The target is an integrase from Pseudomonadota, possibly a single domain of it: MVLNEVFGLLKSIGAVRSESEFSKDWLGRSECYLRSLRFVGTEPSISTIAVCASKLQHYGKRMCATHEHEYLGKRFLSLAEQCHAYINSTAEQTWMASL

The starting binder is a nanobody, numbered sequentially rather than by an antibody scheme: QLQLVESGGGLVQAGGSMRLSCAASRNKMDATMGWHRQAPGKQRELVAKILLFLEEYADSVKGRFTISRDNTKNTVYLQMNSLKVEDTAVYYCAAEQELGSPPYWGQGTQVTVSS

A model of the two together, with the target as the first chain:
Amino acid sequence: MVLNEVFGLLKSIGAVRSESEFSKDWLGRSECYLRSLRFVGTEPSISTIAVCASKLQHYGKRMCATHEHEYLGKRFLSLAEQCHAYINSTAEQTWMASL
Amino acid sequence: QLQLVESGGGLVQAGGSMRLSCAASRNKMDATMGWHRQAPGKQRELVAKILLFLEEYADSVKGRFTISRDNTKNTVYLQMNSLKVEDTAVYYCAAEQELGSPPYWGQGTQVTVSS
């Protein structure tokens, strides 16, 4: 799941300290959001993935504008691309299933 | 409309310490925030900036100044230690809007370091 990779990176660099902080600060959801998804066995909403992708792009673009942080910025942008790929794949499944 | 309010400036003796604060009227925790300074007869120069947890400093202040952010208060700080007379300047808080756009500026706060 793409959100697990995003959380893993953000925790490894100290941008978030916990999954609860990630849910609040990067997904715009309640601190229990990801736990609830696992408990129920459901996927995150497209809107939640889109918020995450937008924030990754925001920081990634700015980090890439500096020589010192370019490598990390590219990792952020790469994860944002994975978020967008998830959104597109999920959307395609939706409209193709209605055919 | 975004407003930036600096505080904490004043007169301090060389070798002393001072902490500047910059309160933002809206949540800017995701923007690049920073401090610039302008000494008399000189151009405004970057002192420090912070994006997420990433900090950048001018060479002249590395090891002496520390930028930090309190996201719950929408406030950015500049802790200035081991102050030198050449640190005397007006210090401006800046907040980036978009990449490539001019930042928002505060009104500035005077820092004077006496020998």

All structures and binding outcomes here are computer predictions, not laboratory measurements.

## Design 1: F53->T

F53, in the binder's CDR2 loop, rests against target I13 and A15. Swapping it for threonine is predicted to stabilize the complex.

T53 still touches A15 and adds a hydrogen bond to the backbone of I13, although binder D30 loses its salt bridge to target K55. An available backbone group probably suits a small hydroxyl-bearing side chain better than a phenyl ring. The swap is carried forward.

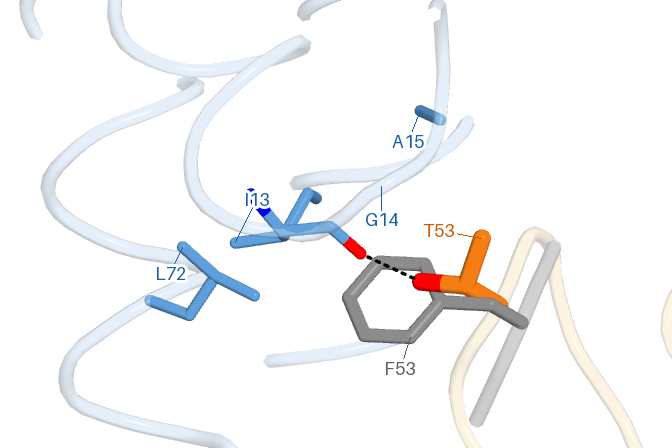
F53->T beside target I13, G14, A15 and L72, with the old side chain in gray, the new one in orange and target residues in blue. Dashes in these pictures mark polar contacts in a single prediction; some don't hold up in repeat predictions, and the text doesn't count them.

## Design 2: L51->W

Binder L51, also in CDR2, lies against target Y59 and R62. With tryptophan here, predicted binding is greatly reduced relative to the best design so far.

The binder can no longer be placed reliably, so there are no new contacts to inspect. The indole is probably too large for the space beside this target helix. L51 stays.

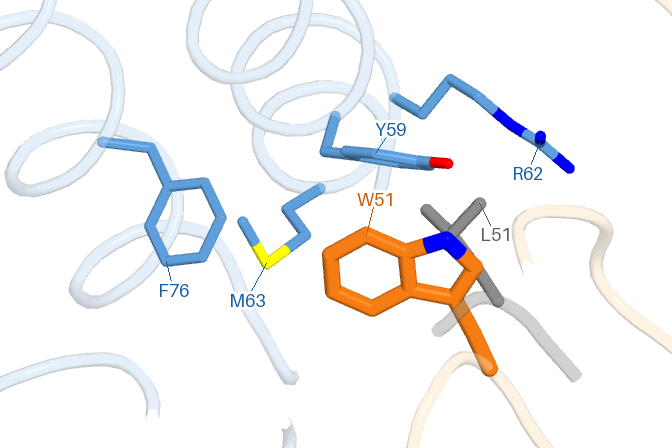
L51->W with target Y59, R62, M63 and F76.

## Design 3: E55->T and E56->T

Two CDR2 glutamates become threonines. Binder E55 only grazes target E68 and H69, while E56 touches and hydrogen-bonds to target T66 and H69, close to the negative charge of E68. This design is predicted to bind more tightly.

T55 makes a backbone hydrogen bond to H69, T56 sits against E68, and binder K49 gains a hydrogen bond to T66. Relief of charge repulsion near this target loop is a likely reason, though neither swap can be credited alone. Both are kept.

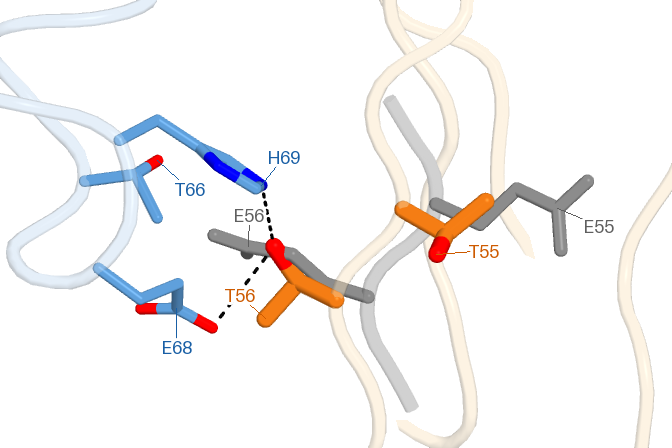
E55->T and E56->T beside target T66, E68 and H69.

## Design 4: K49->R and L52->I

In CDR2, K49 hydrogen-bonds to target T66, and L52 nestles among target A15, Y59, M63 and F76. Together, the swaps are predicted to destabilize the complex.

R49 hardly reaches T66, and I52 loses M63 and F76. Three other binder-to-target contacts disappear: the D30 hydrogen bond to Y59, the T53 contact with A15 and the E96 salt bridge to R62. Isoleucine branches closer to the backbone than leucine and may fill this hydrophobic patch less well, but either swap could be responsible. Neither is kept.

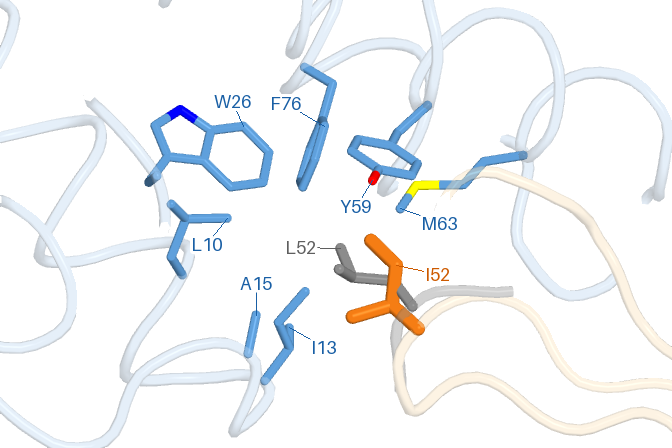
L52->I among target L10, I13, A15, W26, Y59, M63 and F76.

## Design 5: T56->D and L99->Y

Binder T56 touches target E68, and L99, in CDR3, lies along target K61 and R62. With aspartate and tyrosine in their places, the nanobody is predicted to bind more weakly.

D56 touches and hydrogen-bonds to target H69, but puts a negative charge back beside E68. Y99 contacts target A65 instead of K61 and R62. Binder K49 and E96 also lose their bonds to target T66 and R62. Repulsion and displaced packing may both contribute, and both swaps are dropped.

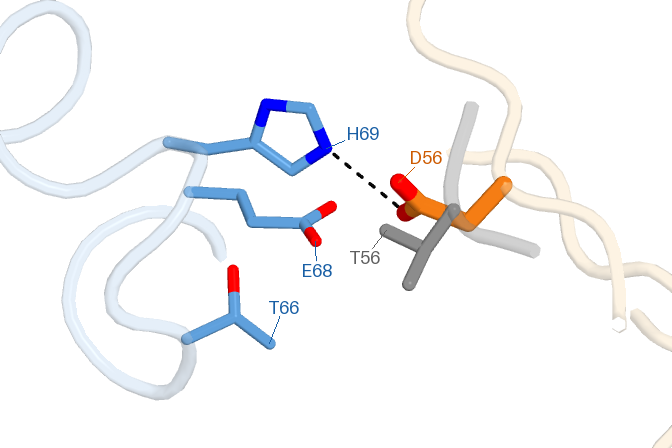
T56->D near target T66, E68 and H69.

## Design 6: L99->G

This swap removes the binder side chain that lies along target K61 and R62. Predicted binding is reduced.

G99 makes no lasting contact. The salt bridge to R62 passes from binder E96 to E98, binder L51 picks up target M63, and binder D30 loses its hydrogen bond to target Y59. Lysine and arginine have long hydrocarbon stems beneath their charges, and leucine probably helps by covering them. L99 remains.

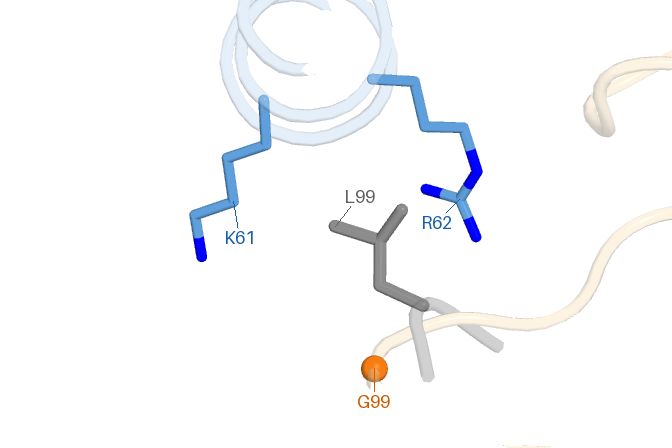
L99->G beside target K61 and R62.

## Design 7: L54->S and L99->N

Binder L54, in CDR2, sits among target M63, H69 and L72, while L99 covers target K61 and R62. Making both polar is predicted to destabilize the complex severely.

S54 retains only H69, and N99 has no stable partner. Binder K49 loses its bond to target T66, and binder E98 again replaces E96 opposite R62. Losing hydrophobic packing at two sites probably explains the result. Since deleting the L99 side chain alone costs less, position 54 likely contributes. Both leucines stay.

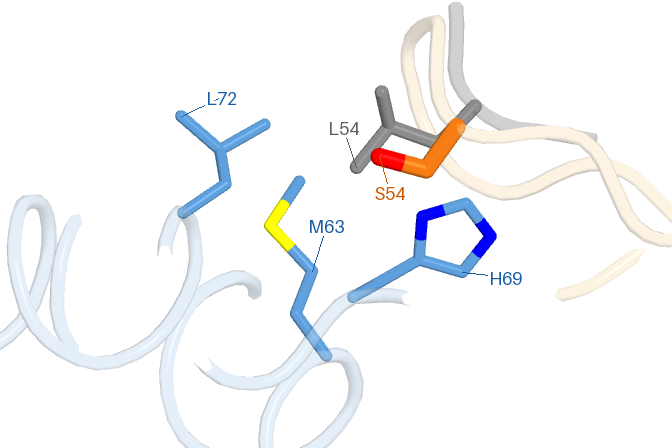
L54->S with target M63, H69 and L72.

## Design 8: L54->G and T56->P

Glycine replaces binder L54, which contacts target M63, H69 and L72, and proline replaces T56, next to target E68. The design is predicted to bind far more weakly.

No dependable arrangement of the complex emerges. Glycine removes packing surface and loosens the backbone, while proline restricts it, so the pair may distort CDR2 as well as strip its contacts. The best design so far is unchanged.

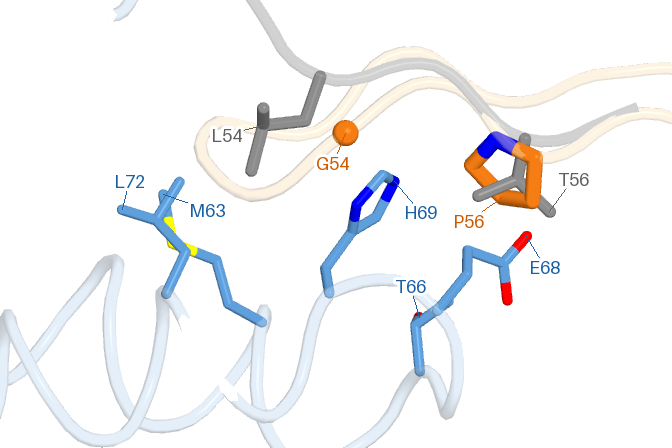
L54->G and T56->P overlaid on the earlier design's pose, with target M63, T66, E68, H69 and L72.

## Design 9: L52->Y and E98->Y

Binder L52 touches target A15, Y59, M63 and F76, whereas E98, in CDR3, has no consistent contact in the best design so far. With tyrosine at both positions, predicted binding is sharply reduced.

The modelled complex is too uncertain to show contacts. Crowding at the closely surrounded position 52 is plausible, but this design cannot separate the two swaps. Both are set aside.

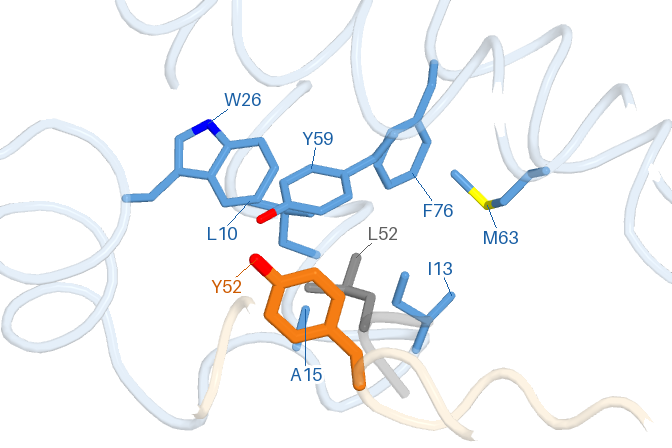
L52->Y among target L10, I13, A15, W26, Y59, M63 and F76.

## Design 10: L51->F and L54->F

Binder L51 leans on target Y59 and R62, and L54 on target M63, H69 and L72. Two phenylalanines here are predicted to destabilize the complex greatly.

The binder finds no convincing position on the target. Both side chains remain hydrophobic, which suggests that size and shape matter at one or both sites: a flat, rigid ring need not fit where leucine does. Neither swap is adopted.

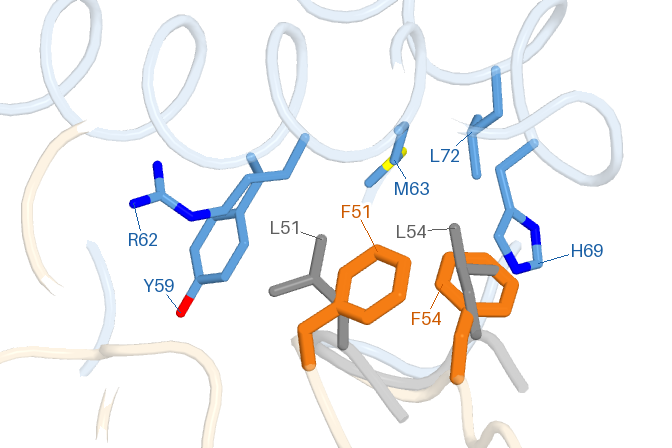
L51->F and L54->F with target Y59, R62, M63, H69 and L72.

## Design 11: L52->N and L54->V

These two binder leucines share target M63, with L52 also reaching A15, Y59 and F76, and L54 reaching H69 and L72. After the swaps, the nanobody is predicted to bind much more weakly.

Its placement is again unreliable. Asparagine is close to leucine in size but brings a polar amide to a greasy surface, and valine has a shorter reach. Either could undermine the packing around M63, and the leucines are retained.

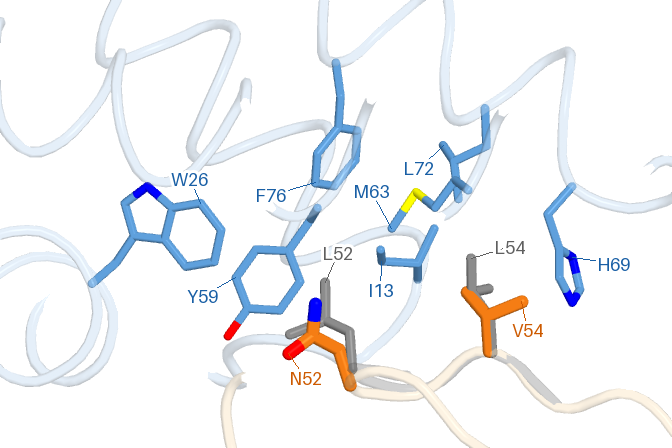
L52->N and L54->V overlaid on the earlier design's pose, with target I13, W26, Y59, M63, H69, L72 and F76.

## Design 12: L99->W

Tryptophan takes the place of the CDR3 leucine that rests on target K61 and R62. The swap is predicted to destabilize the complex.

Despite its size, W99 holds no steady contact, and binder D30 loses its hydrogen bond to target Y59. Glycine and tryptophan both fall short here, so a medium-sized aliphatic side chain seems to fit best. L99 stays.

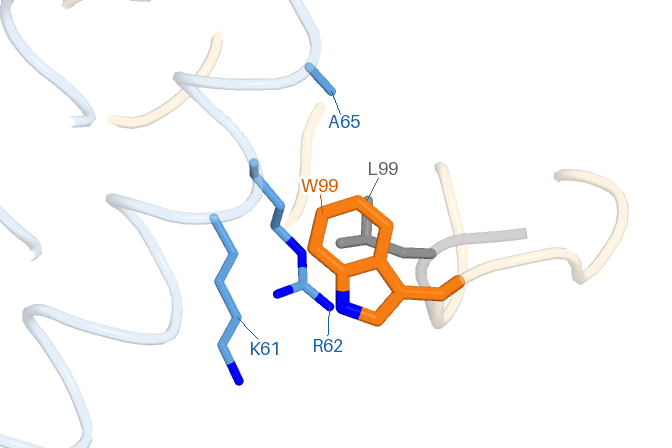
L99->W near target K61, R62 and A65.

## Design 13: K49->Q

Binder K49, which hydrogen-bonds to target T66, becomes glutamine. Predicted binding is essentially unchanged.

Q49 only brushes T66, so that hydrogen bond appears to contribute little. This points toward L52->I as the costlier swap in design 4, although arginine and glutamine need not behave alike. The best design so far keeps K49.

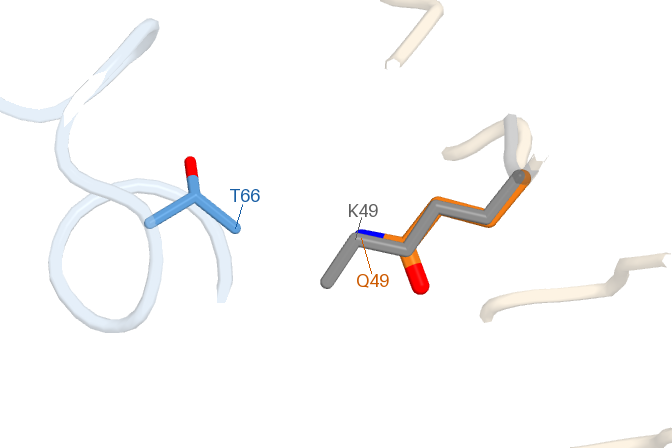
K49->Q beside target T66.

## Design 14: L52->Y

Binder L52, in contact with target A15, Y59, M63 and F76, becomes tyrosine, this time with no other change. Predicted binding is drastically reduced.

There is no trustworthy structure to read, but this swap alone is enough to produce a loss like that of design 9. The site probably cannot accommodate a long aromatic side chain with a polar tip. L52 remains.

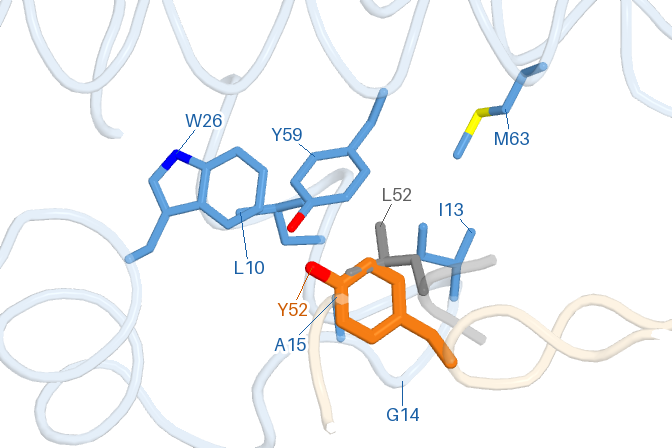
L52->Y with target L10, I13, G14, A15, W26, Y59 and M63.

## Design 15: L52->I and L99->Y

Binder L52 meets target A15, Y59, M63 and F76, and L99 meets target K61 and R62. This combination is predicted to bind more weakly.

I52 loses M63 and F76, and Y99 settles on no partner. Binder D30, T53 and E96 lose the same contacts as in design 4. The repeated pattern suggests that isoleucine shifts how the binder sits, although neither design tests it alone. Both swaps are dropped.

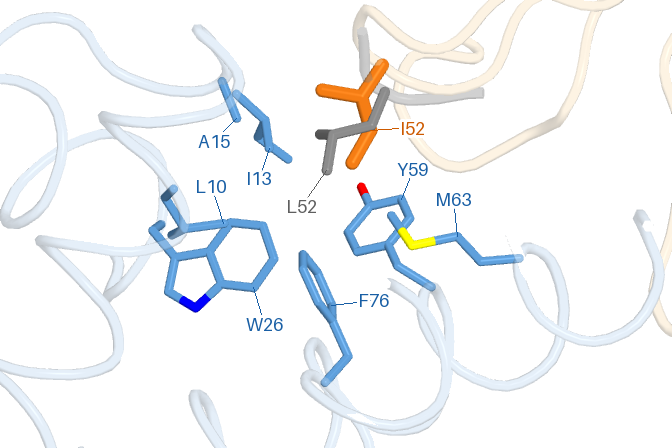
L52->I surrounded by target L10, I13, A15, W26, Y59, M63 and F76.

## Design 16: K28->I and M29->R

Neither K28 nor M29, in the binder's CDR1, touches the target consistently. With isoleucine and arginine there, predicted binding is improved.

I28 still has no regular contact, and R29 only skims target D25 and Y59. Binder D30 now rests against target H58 and binder Q97 gains a backbone hydrogen bond to target R62, while the salt bridge from binder E96 to R62 is lost. The new side chains' own contacts do not explain the gain. They may reposition CDR1, or R29 may be attracted to the acidic D25. Both swaps are carried forward.

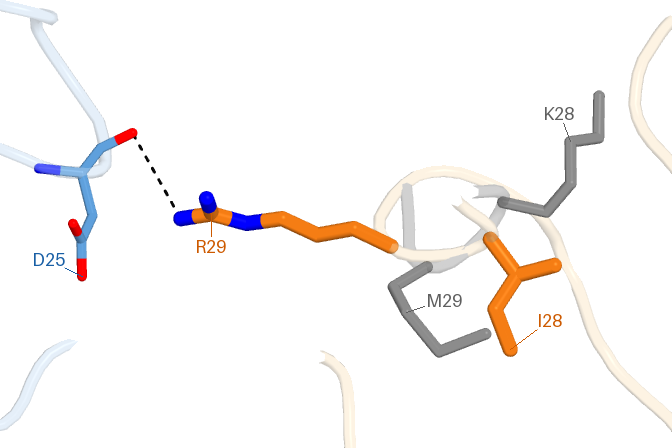
K28->I and M29->R with target D25.

## Design 17: D30->L and L51->I

Binder D30, in CDR1, lies against target H58 and Y59, with a backbone hydrogen bond to H58 and another hydrogen bond to Y59. Binder L51 touches target Y59 and R62. These swaps are predicted to destabilize the complex substantially.

L30 makes only a backbone hydrogen bond to Y59, and I51 trades Y59 for target M63. Binder K49 and T56 lose hydrogen bonds to target T66 and H69. New salt bridges from binder R29 and E96 to target D25 and R62 do not compensate, nor does binder L52 reaching target W26. Lost packing around Y59 is a plausible cause, with each swap's share unknown. Neither is kept.

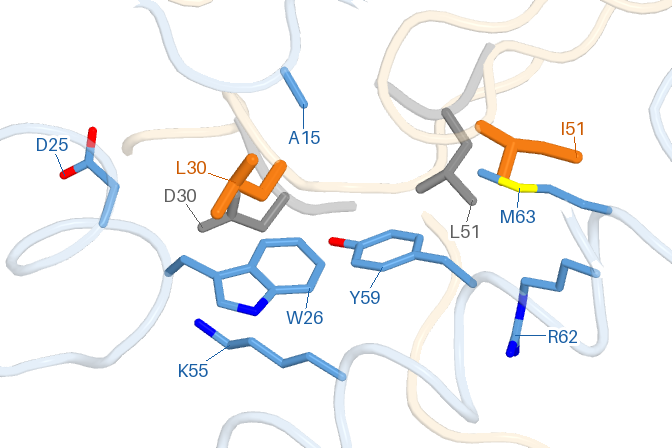
D30->L and L51->I, with the old binder overlaid on the new pose, near target A15, D25, W26, K55, Y59, R62 and M63.

## Design 18: L54->R

Arginine replaces the binder leucine lying among target M63, H69 and L72. The design is predicted to bind far more weakly.

R54 touches the same three residues, so contacts alone do not account for the loss. A likely cost is holding a charged group against a largely hydrophobic surface without a salt-bridge partner. L54 stays.

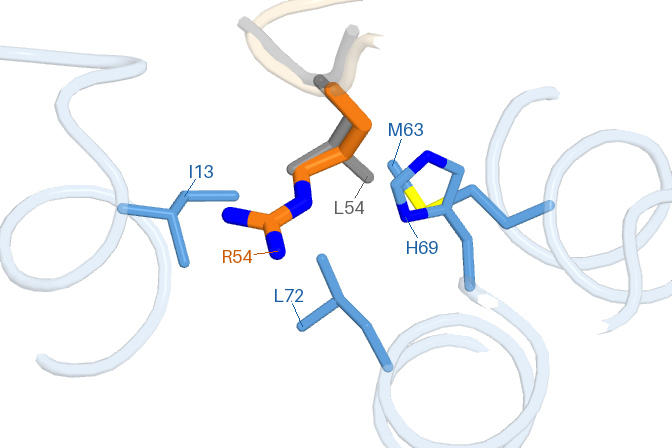
L54->R among target I13, M63, H69 and L72.

## Design 19: T53->S

Binder T53 hydrogen-bonds to the backbone of target I13 and touches G14 and A15. Serine leaves predicted binding about the same.

S53 keeps the hydrogen bond and the A15 contact but not G14. Elsewhere, binder L52 gains target W26, and binder K49 loses its bond to target T66. The shared hydroxyl seems to matter more than threonine's methyl group. T53 is retained.

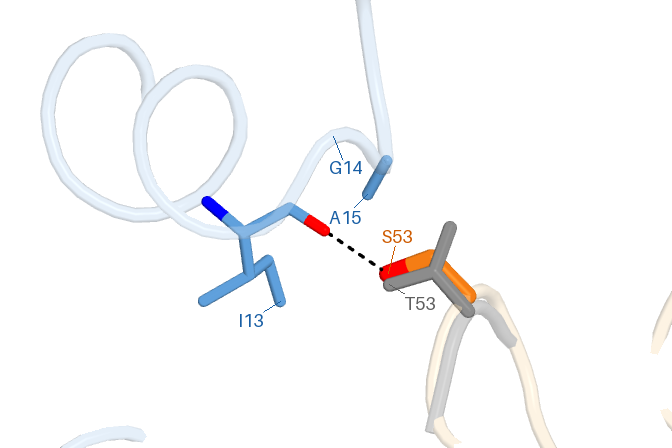
T53->S beside target I13, G14 and A15.

## What the predictions favor

The best design overall is design 16, which carries K28->I, M29->R, F53->T, E55->T and E56->T and is predicted to bind far more tightly than the start, through a confidently modelled interface: QLQLVESGGGLVQAGGSMRLSCAASRNIRDATMGWHRQAPGKQRELVAKILLTLTTYADSVKGRFTISRDNTKNTVYLQMNSLKVEDTAVYYCAAEQELGSPPYWGQGTQVTVSS

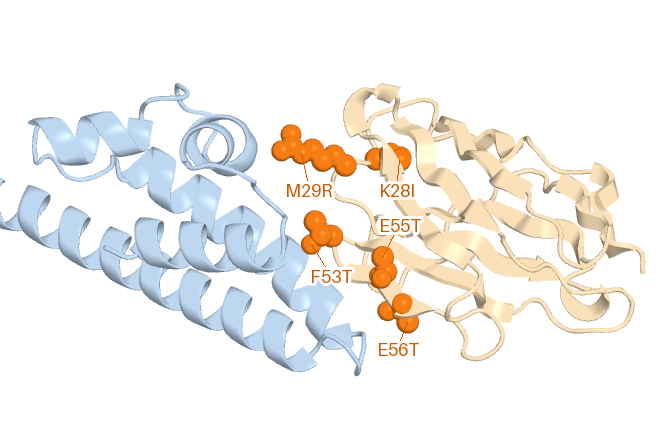
The whole final complex, with the target in pale blue, the binder in pale orange and side chains that differ from the start as orange spheres.

The predictions favor a hydrophobic core of three CDR2 leucines: L51 against target Y59 and R62, L52 against A15, Y59 and F76, and L54 against M63, H69 and L72. Every design that alters one has reduced predicted binding. Single swaps argue most directly against large aromatics at 51 and 52 and arginine at 54, while the evidence against smaller, polar or differently branched residues comes from paired swaps. A fourth leucine, binder L99, is preferred over glycine or tryptophan beside target K61 and R62.

Around this core, the predictions favor a small hydroxyl side chain at binder position 53 to meet the backbone of target I13, and neutral threonines at 55 and 56 rather than acids near target E68. In CDR1, they support keeping D30 against target H58 and Y59, though it is never swapped alone, and adopting I28 and R29 as a pair. The hydrogen bond from binder K49 and the salt bridge from binder E96 appear dispensable, so extra polar contacts are unlikely to be worth disturbing the fit of the leucines.